Side-chain swaps in a nanobody against a Rubrivirga BON domain

The target is a BON domain-containing protein from an unclassified Rubrivirga.

Target sequence: MSVSAQVLGYGLPHAIRALVERHQVARAKTTSDLSLARRLRDSVRASDLAVKGLTVYVHDGAVSLYGTVPGTTDRERVLSIVTTIPGVRRIVDHLRLADA

Starting nanobody, numbered sequentially rather than by an antibody scheme: QVQLQESGGGLVQAGGSLKLSCTASGLTPSIKYLGWFRQIARKKREFVASIALKVDYTNYLDSVKGRFIISRDDAKNTLYLQMNSLKPEDTAVYYCAAGKRYGVYSSEEGYAYWGQGTQVTVSS

Nothing here has been measured: the structures and binding outcomes are all computed predictions.

Round 1 puts V55L and V104K into the starting nanobody, our first baseline, and the pair loosens predicted binding. The binder's V55, in CDR2, sits against target T83, V88 and R89, while its V104, in CDR3, only grazes target E76. The variant has no reliable placement on the target, so there are no new contacts to compare. Leucine may fit poorly where the shorter valine sits, but either swap could be responsible. Neither is kept.

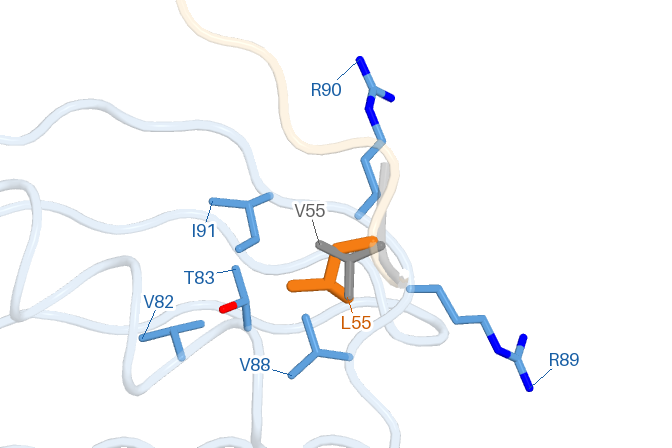
V55L overlaid on the baseline pose, with the old side chain gray, the new one orange, and target residues including T83, V88 and R89 blue. Only one of the repeated predictions is pictured each time, with dashes for its possible hydrogen bonds; only those that persist from model to model count as bonds in the text.

In round 2, Y33G and Y102P leave the binder's predicted hold far tighter. Binder Y33, in CDR1, hydrogen-bonds to target T83, whereas glycine makes no lasting contact. In CDR3, Y102 rests on target S80, and proline there touches both S80 and T83. The pose also shifts: binder V104 now lies against target L79 and S80, and binder Y105 gains a hydrogen bond to target S80.

Removing two bulky rings plausibly lets CDR3 settle against the target helix, and proline may steady the loop, though the credit cannot be divided between the swaps. Both carry forward into the new baseline.

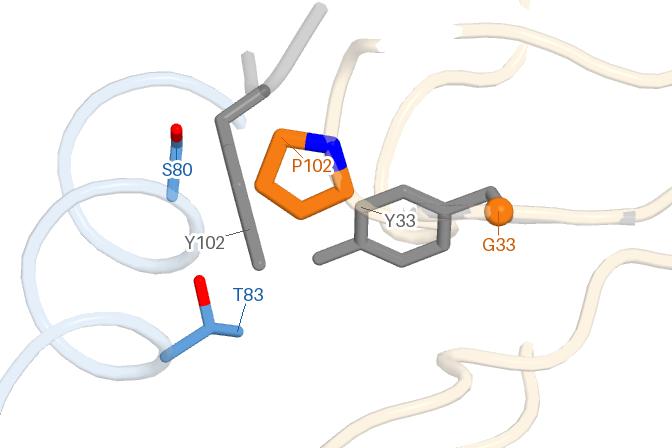
Y102P and Y33G near target S80 and T83, with the old binder overlaid on the new pose.

Bottom line on D56W with V104N, round 3: much poorer predicted binding. Binder D56 pairs its backbone with that of target R89 and I91 and leans on R90, while binder V104 covers target E76, L79 and S80. No dependable pose emerges for the variant. Losing an acid beside two arginines could hurt, as could putting a polar amide against a leucine. The baseline stays.

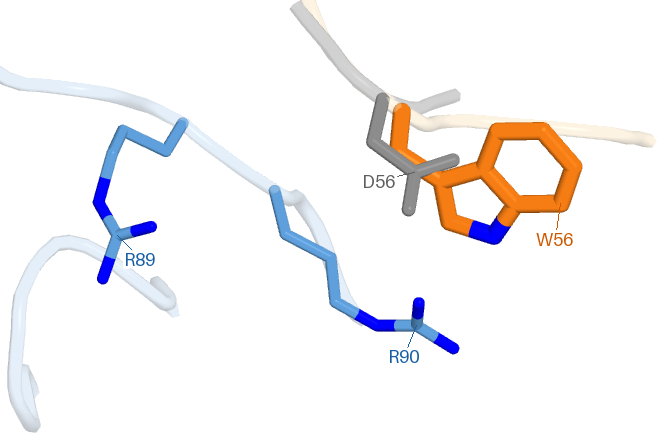
D56W beside target R89 and R90.

With V55I and P102K introduced in round 4, predicted affinity falls sharply, and both are dropped. Binder V55 nestles among target T83, V88 and I91, and binder P102 lies against target S80 and T83. The variant cannot be placed with confidence. Isoleucine adds only one carbon, while lysine replaces a compact ring with a long, charged chain, so P102K looks the bigger disturbance, though that is only an inference.

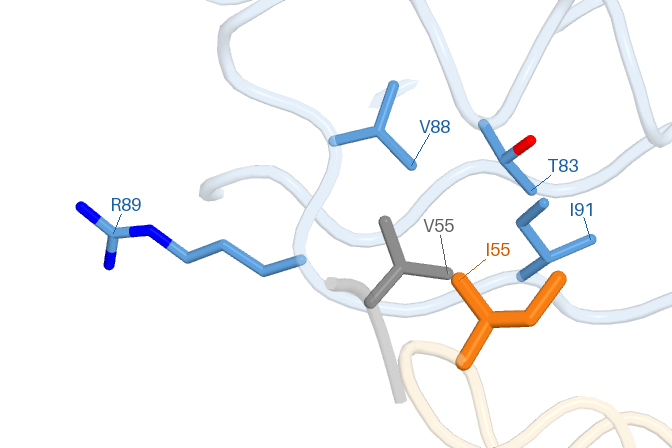
V55I among target T83, V88, R89 and I91.

Built into the baseline in round 5, V55L and S106M greatly weaken modelled binding. Binder S106 hydrogen-bonds to target E76 through both backbone and side chain, and methionine has no hydroxyl to offer. Leucine, meanwhile, changes the shape presented to target T83, V88 and I91. Either could explain why no clear binding mode remains, and the pair is discarded.

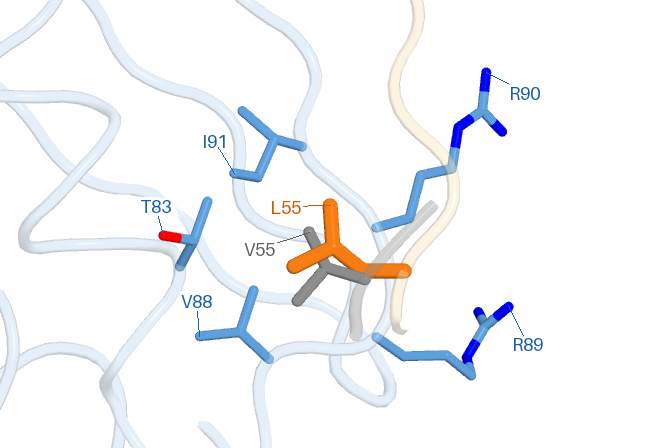
V55L next to target T83, V88 and I91.

In round 6, P102W and V104R leave the predicted grip far looser, so the baseline stands. The binder's proline and valine are small residues that together cover target E76, L79, S80 and T83. Tryptophan and arginine are much larger and may hold the loop off that helix, although the variant's position is too uncertain to show a clash.

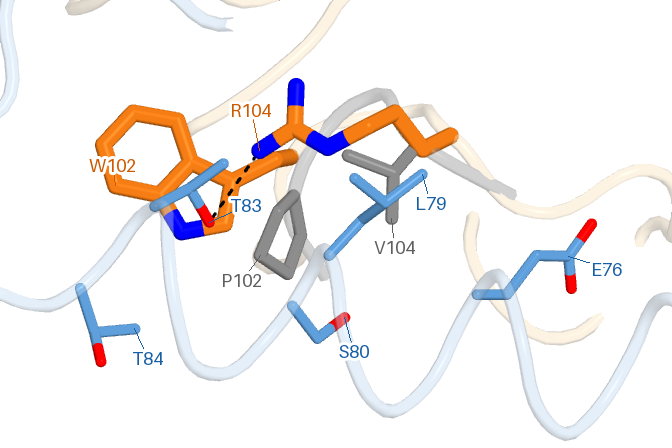
V104R and P102W along target E76, L79, S80, T83 and T84.

The verdict on round 7, V55D with V104I, is much weaker predicted binding. Aspartate brings a charge to the spot where binder V55 meets the nonpolar target V88 and I91, and shedding its water there would probably be costly. Isoleucine preserves the greasy character of binder V104 beside target L79, but that does not prove it harmless. The variant has no trustworthy pose and is set aside.

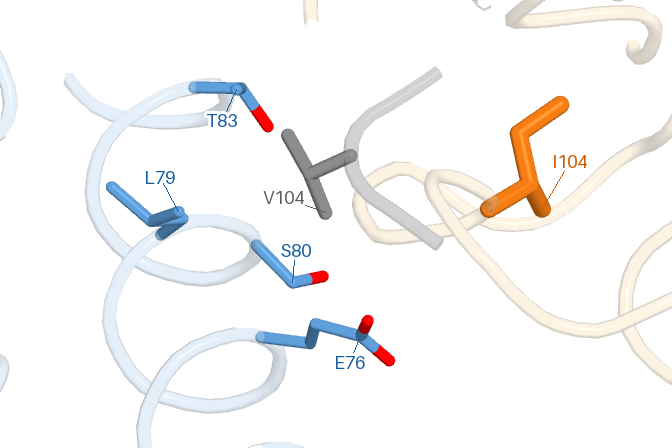
V104I overlaid on the baseline pose at target E76, L79, S80 and T83.

With P102E and Y105W in place for round 8, computed affinity drops. Binder E102 keeps proline's contact with target T83, reaches T84, and forms a backbone hydrogen bond with S80. Binder Y105 lies against target E76 and S80 and hydrogen-bonds to S80, whereas tryptophan merely brushes target E76, L79 and T83.

The losses spread: binder V55 comes off target T83, and binder V104 comes off target E76 and L79. The glutamate's new contacts apparently fail to make up for the lost packing. Neither swap is retained.

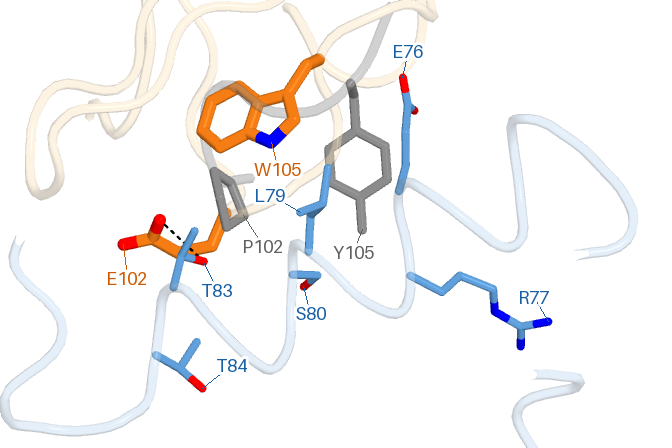
Y105W and P102E facing target E76, L79, S80, T83 and T84.

Round 9 engineers V104Q and Y105Q into the baseline, which loosens predicted binding by a wide margin. The binder's valine and tyrosine provide a branched surface and a flat ring across target E76, L79 and S80. Flexible, polar glutamines are probably poor substitutes for those shapes, even though they can hydrogen-bond. The variant finds no convincing pose and goes no further.

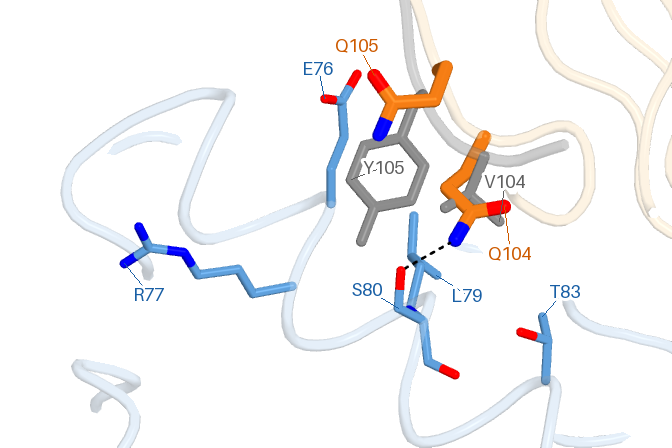
V104Q and Y105Q near target E76, L79 and S80.

P102W and Y105W, in round 10, leave the expected hold much weaker. Binder P102 and Y105 both touch target S80, so two indole rings may crowd the same stretch of helix, and the tyrosine hydroxyl is lost too. Without a reliable model of the variant complex, that remains a guess. The baseline is unchanged.

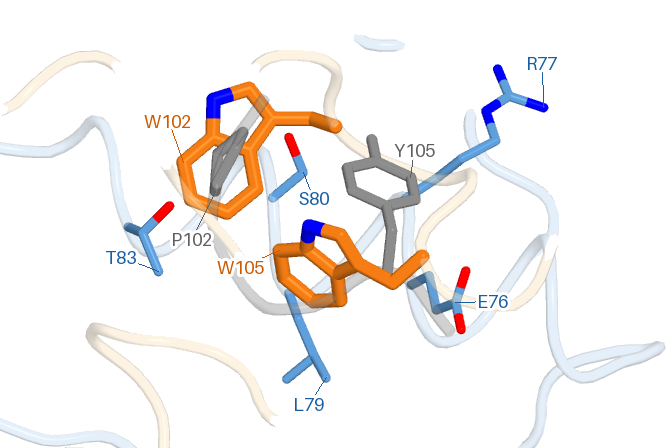
Y105W and P102W around target E76, S80 and T83.

The upshot of D56V with V104P in round 11 is far poorer predicted binding. Valine can still form backbone hydrogen bonds like those from binder D56 to target R89 and I91, but it offers no negative charge near target R90. Proline at binder position 104 restricts the backbone and could bend CDR3 away from target L79. No firm pose is available to test either idea, and both swaps are dropped.

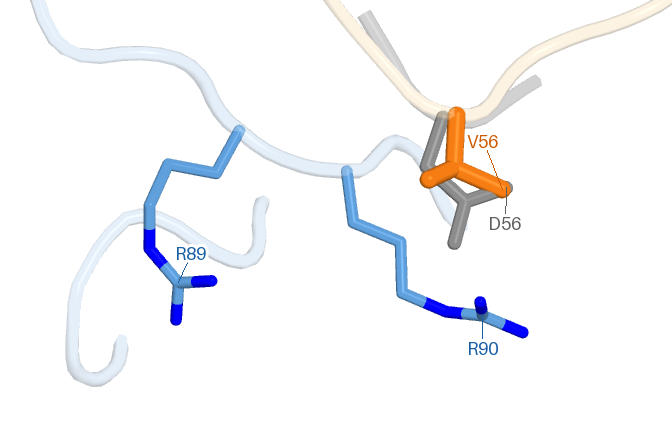
D56V alongside target R89 and R90.

With V104L and S106K introduced in round 12, modelled affinity falls steeply. Lysine might seem a natural partner for target E76, but binder S106 already bonds to it at short range, and a long chain may not reproduce that geometry. Leucine also reshapes the contact that binder V104 makes with target L79 and S80. The variant's placement is unresolved, and the baseline stays.

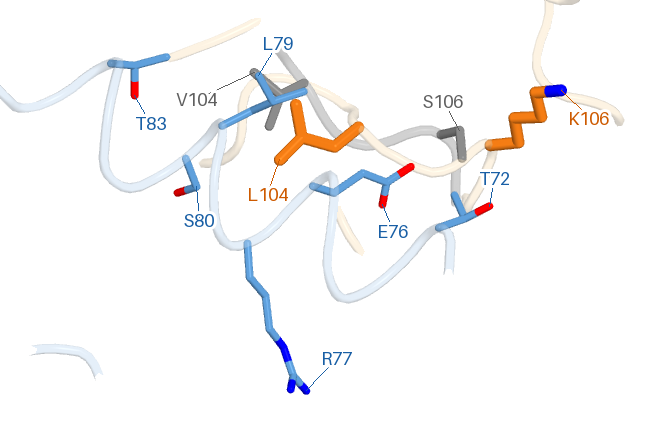
V104L and S106K overlaid on the baseline pose near target T72, E76, L79 and S80.

Added to the baseline in round 13, G99I and Y105W markedly loosen predicted binding and are not kept. Binder G99 has no persistent target contact, so contacts cannot explain any effect there, though glycine may permit a loop shape that isoleucine resists. Y105W again replaces the tyrosine bonded to target S80. The variant settles into no definite pose.

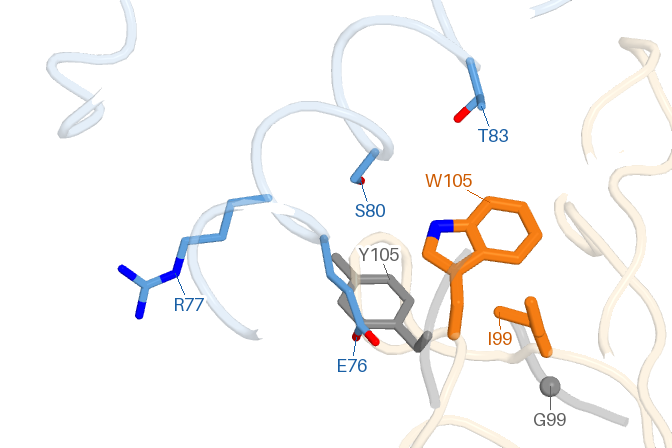
Y105W and G99I with target E76, R77, S80 and T83.

In round 14, Y57R and P102L leave the computed hold far looser, with no credible pose. Binder Y57 lies on target L79 and I91 and hydrogen-bonds to target R75. Arginine gives up the aromatic ring and brings a like charge toward R75, while leucine removes the rigid proline facing target S80 and T83. Either change could be costly, and neither carries forward.

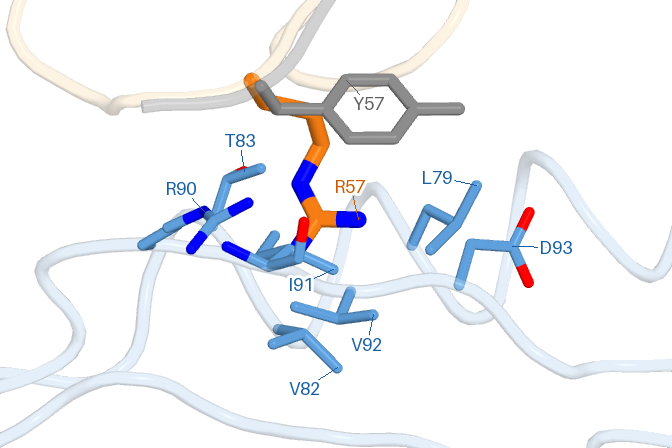
Y57R overlaid on the baseline pose near target L79, I91 and D93.

Bottom line on round 15, D56H with Y57H: much poorer expected binding, so the baseline remains. The original binder residues span target R89, R90 and I91 and reach across to L79 and R75. The variant's contacts cannot be read reliably, but histidine lacks both aspartate's negative charge and tyrosine's reach, which may undermine this part of CDR2.

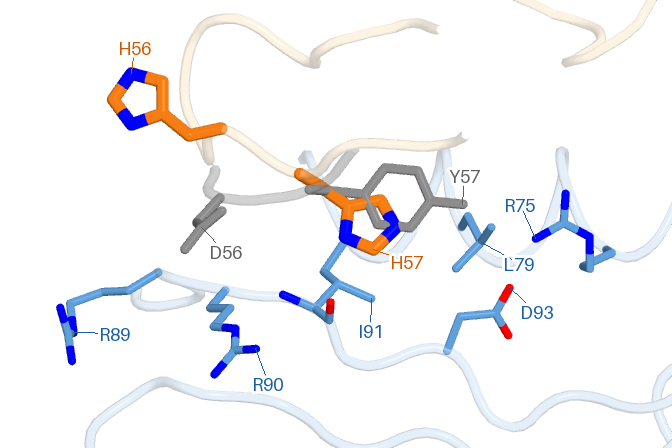
Y57H and D56H overlaid on the baseline pose by target R75, L79, R89, R90 and I91.

Once Y105W and S106G go in for round 16, predicted affinity drops heavily. Binder Y105 and S106 hydrogen-bond to target S80 and E76 respectively, and these swaps remove both hydroxyls. Glycine may also make the loop floppier. No well-defined complex results, and the pair is rejected.

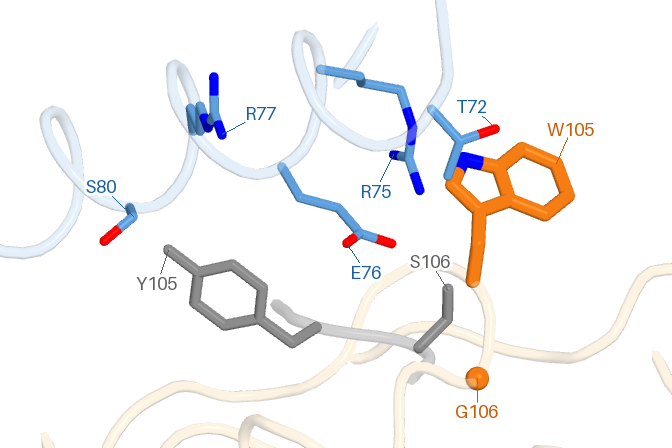
Y105W and S106G overlaid on the baseline pose near target T72, E76 and S80.

Round 17 builds in P102Y and V104K, which greatly weaken predicted binding and leave the pose undetermined. Tyrosine restores the starting bulk where binder P102 meets target S80 and T83, and lysine puts a charge where binder V104 meets target L79. Because the lysine comes along, this is no clean test of reverting the proline. The baseline stands.

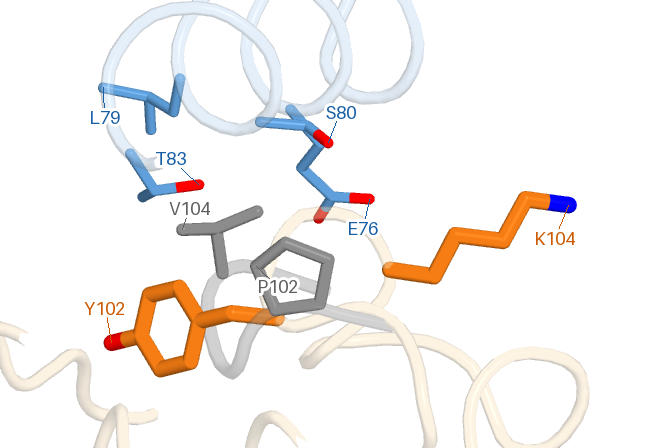
V104K and P102Y overlaid on the baseline pose along target E76, L79, S80 and T83.

V104S and Y105W, in round 18, leave the modelled grip far weaker. In the baseline, these binder positions cover target E76, L79 and S80, with a hydrogen bond to S80. Serine and tryptophan only skim target E76. Serine probably offers too little nonpolar surface, and the larger ring does not fill in for it. Both are discarded.

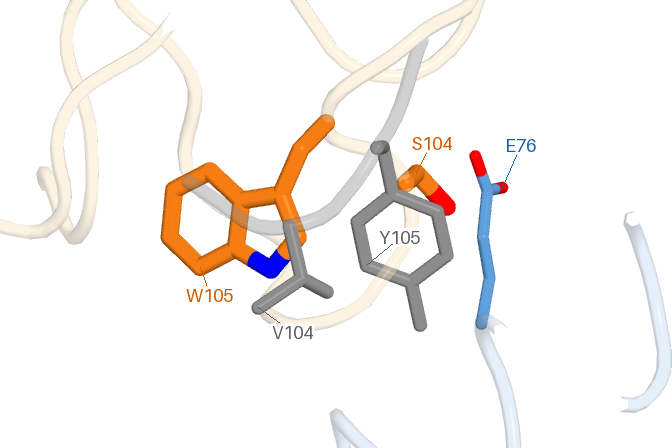
V104S and Y105W beside target E76, with the old binder overlaid on the new pose.

The verdict on K54R with D56E, round 19, is improved predicted binding. Binder K54 has no stable target contact, but arginine there hydrogen-bonds to the backbone of target T83, I85 and V88, where the helix runs out into a loop. Helix ends of this kind tend to expose carbonyl oxygens, which suit arginine's broad, hydrogen-donating guanidinium group.

Binder E56 does what aspartate does, pairing backbones with target R89 and I91 and resting on R90. The new contacts point to K54R as the likelier source of the gain, but neither swap is tested alone. Both are kept.

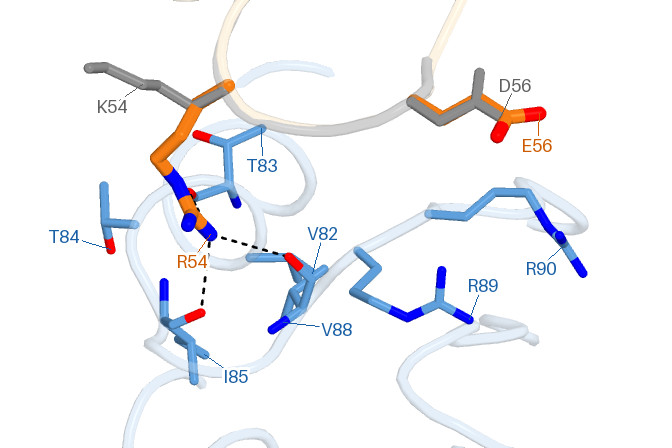
D56E and K54R near target T83, I85, V88, R89 and R90.

The best design overall carries Y33G, K54R, D56E and Y102P, and is predicted to bind far better than the starting nanobody, with a confidently modelled interface.

Final sequence: QVQLQESGGGLVQAGGSLKLSCTASGLTPSIKGLGWFRQIARKKREFVASIALRVEYTNYLDSVKGRFIISRDDAKNTLYLQMNSLKPEDTAVYYCAAGKRPGVYSSEEGYAYWGQGTQVTVSS

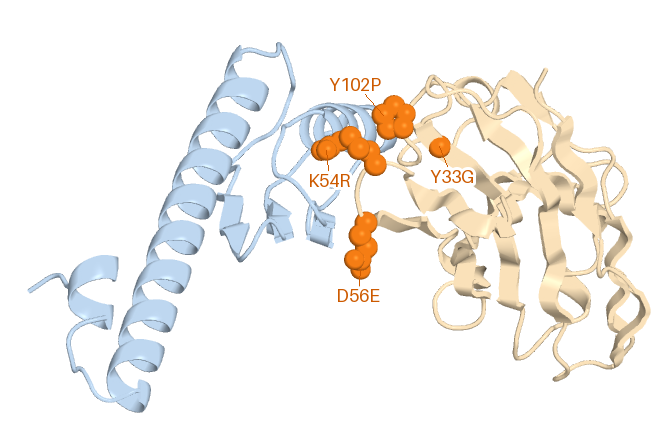
The whole final complex, with the target pale blue, the binder pale orange, and side chains that differ from the start as orange spheres.

The predictions favor a binder that holds both the target helix around E76 to T83 and the neighboring loop and strand through I91. In the binder's CDR2, that means arginine at 54 to reach the target backbone, a compact valine at 55 against target T83, V88 and I91, an acidic residue at 56 that preserves the backbone pairing beside target R90, and tyrosine at 57 across target L79 and I91.

In CDR3, they favor proline at 102 and valine at 104 lying close to the helix, tyrosine at 105 bonded to target S80, and serine at 106 bonded to target E76. This arrangement comes with glycine at binder position 33, which may give it room.

The things to avoid, going by these predictions, are extra bulk or charge at binder positions 55, 102 and 104, polar residues at 104, tryptophan at 105, and loss of the acid at 56, the tyrosine at 57 or the hydroxyl at 106. Every swap comes paired with another, so these preferences are inferred from combinations, and some individual swaps may be tolerated alone.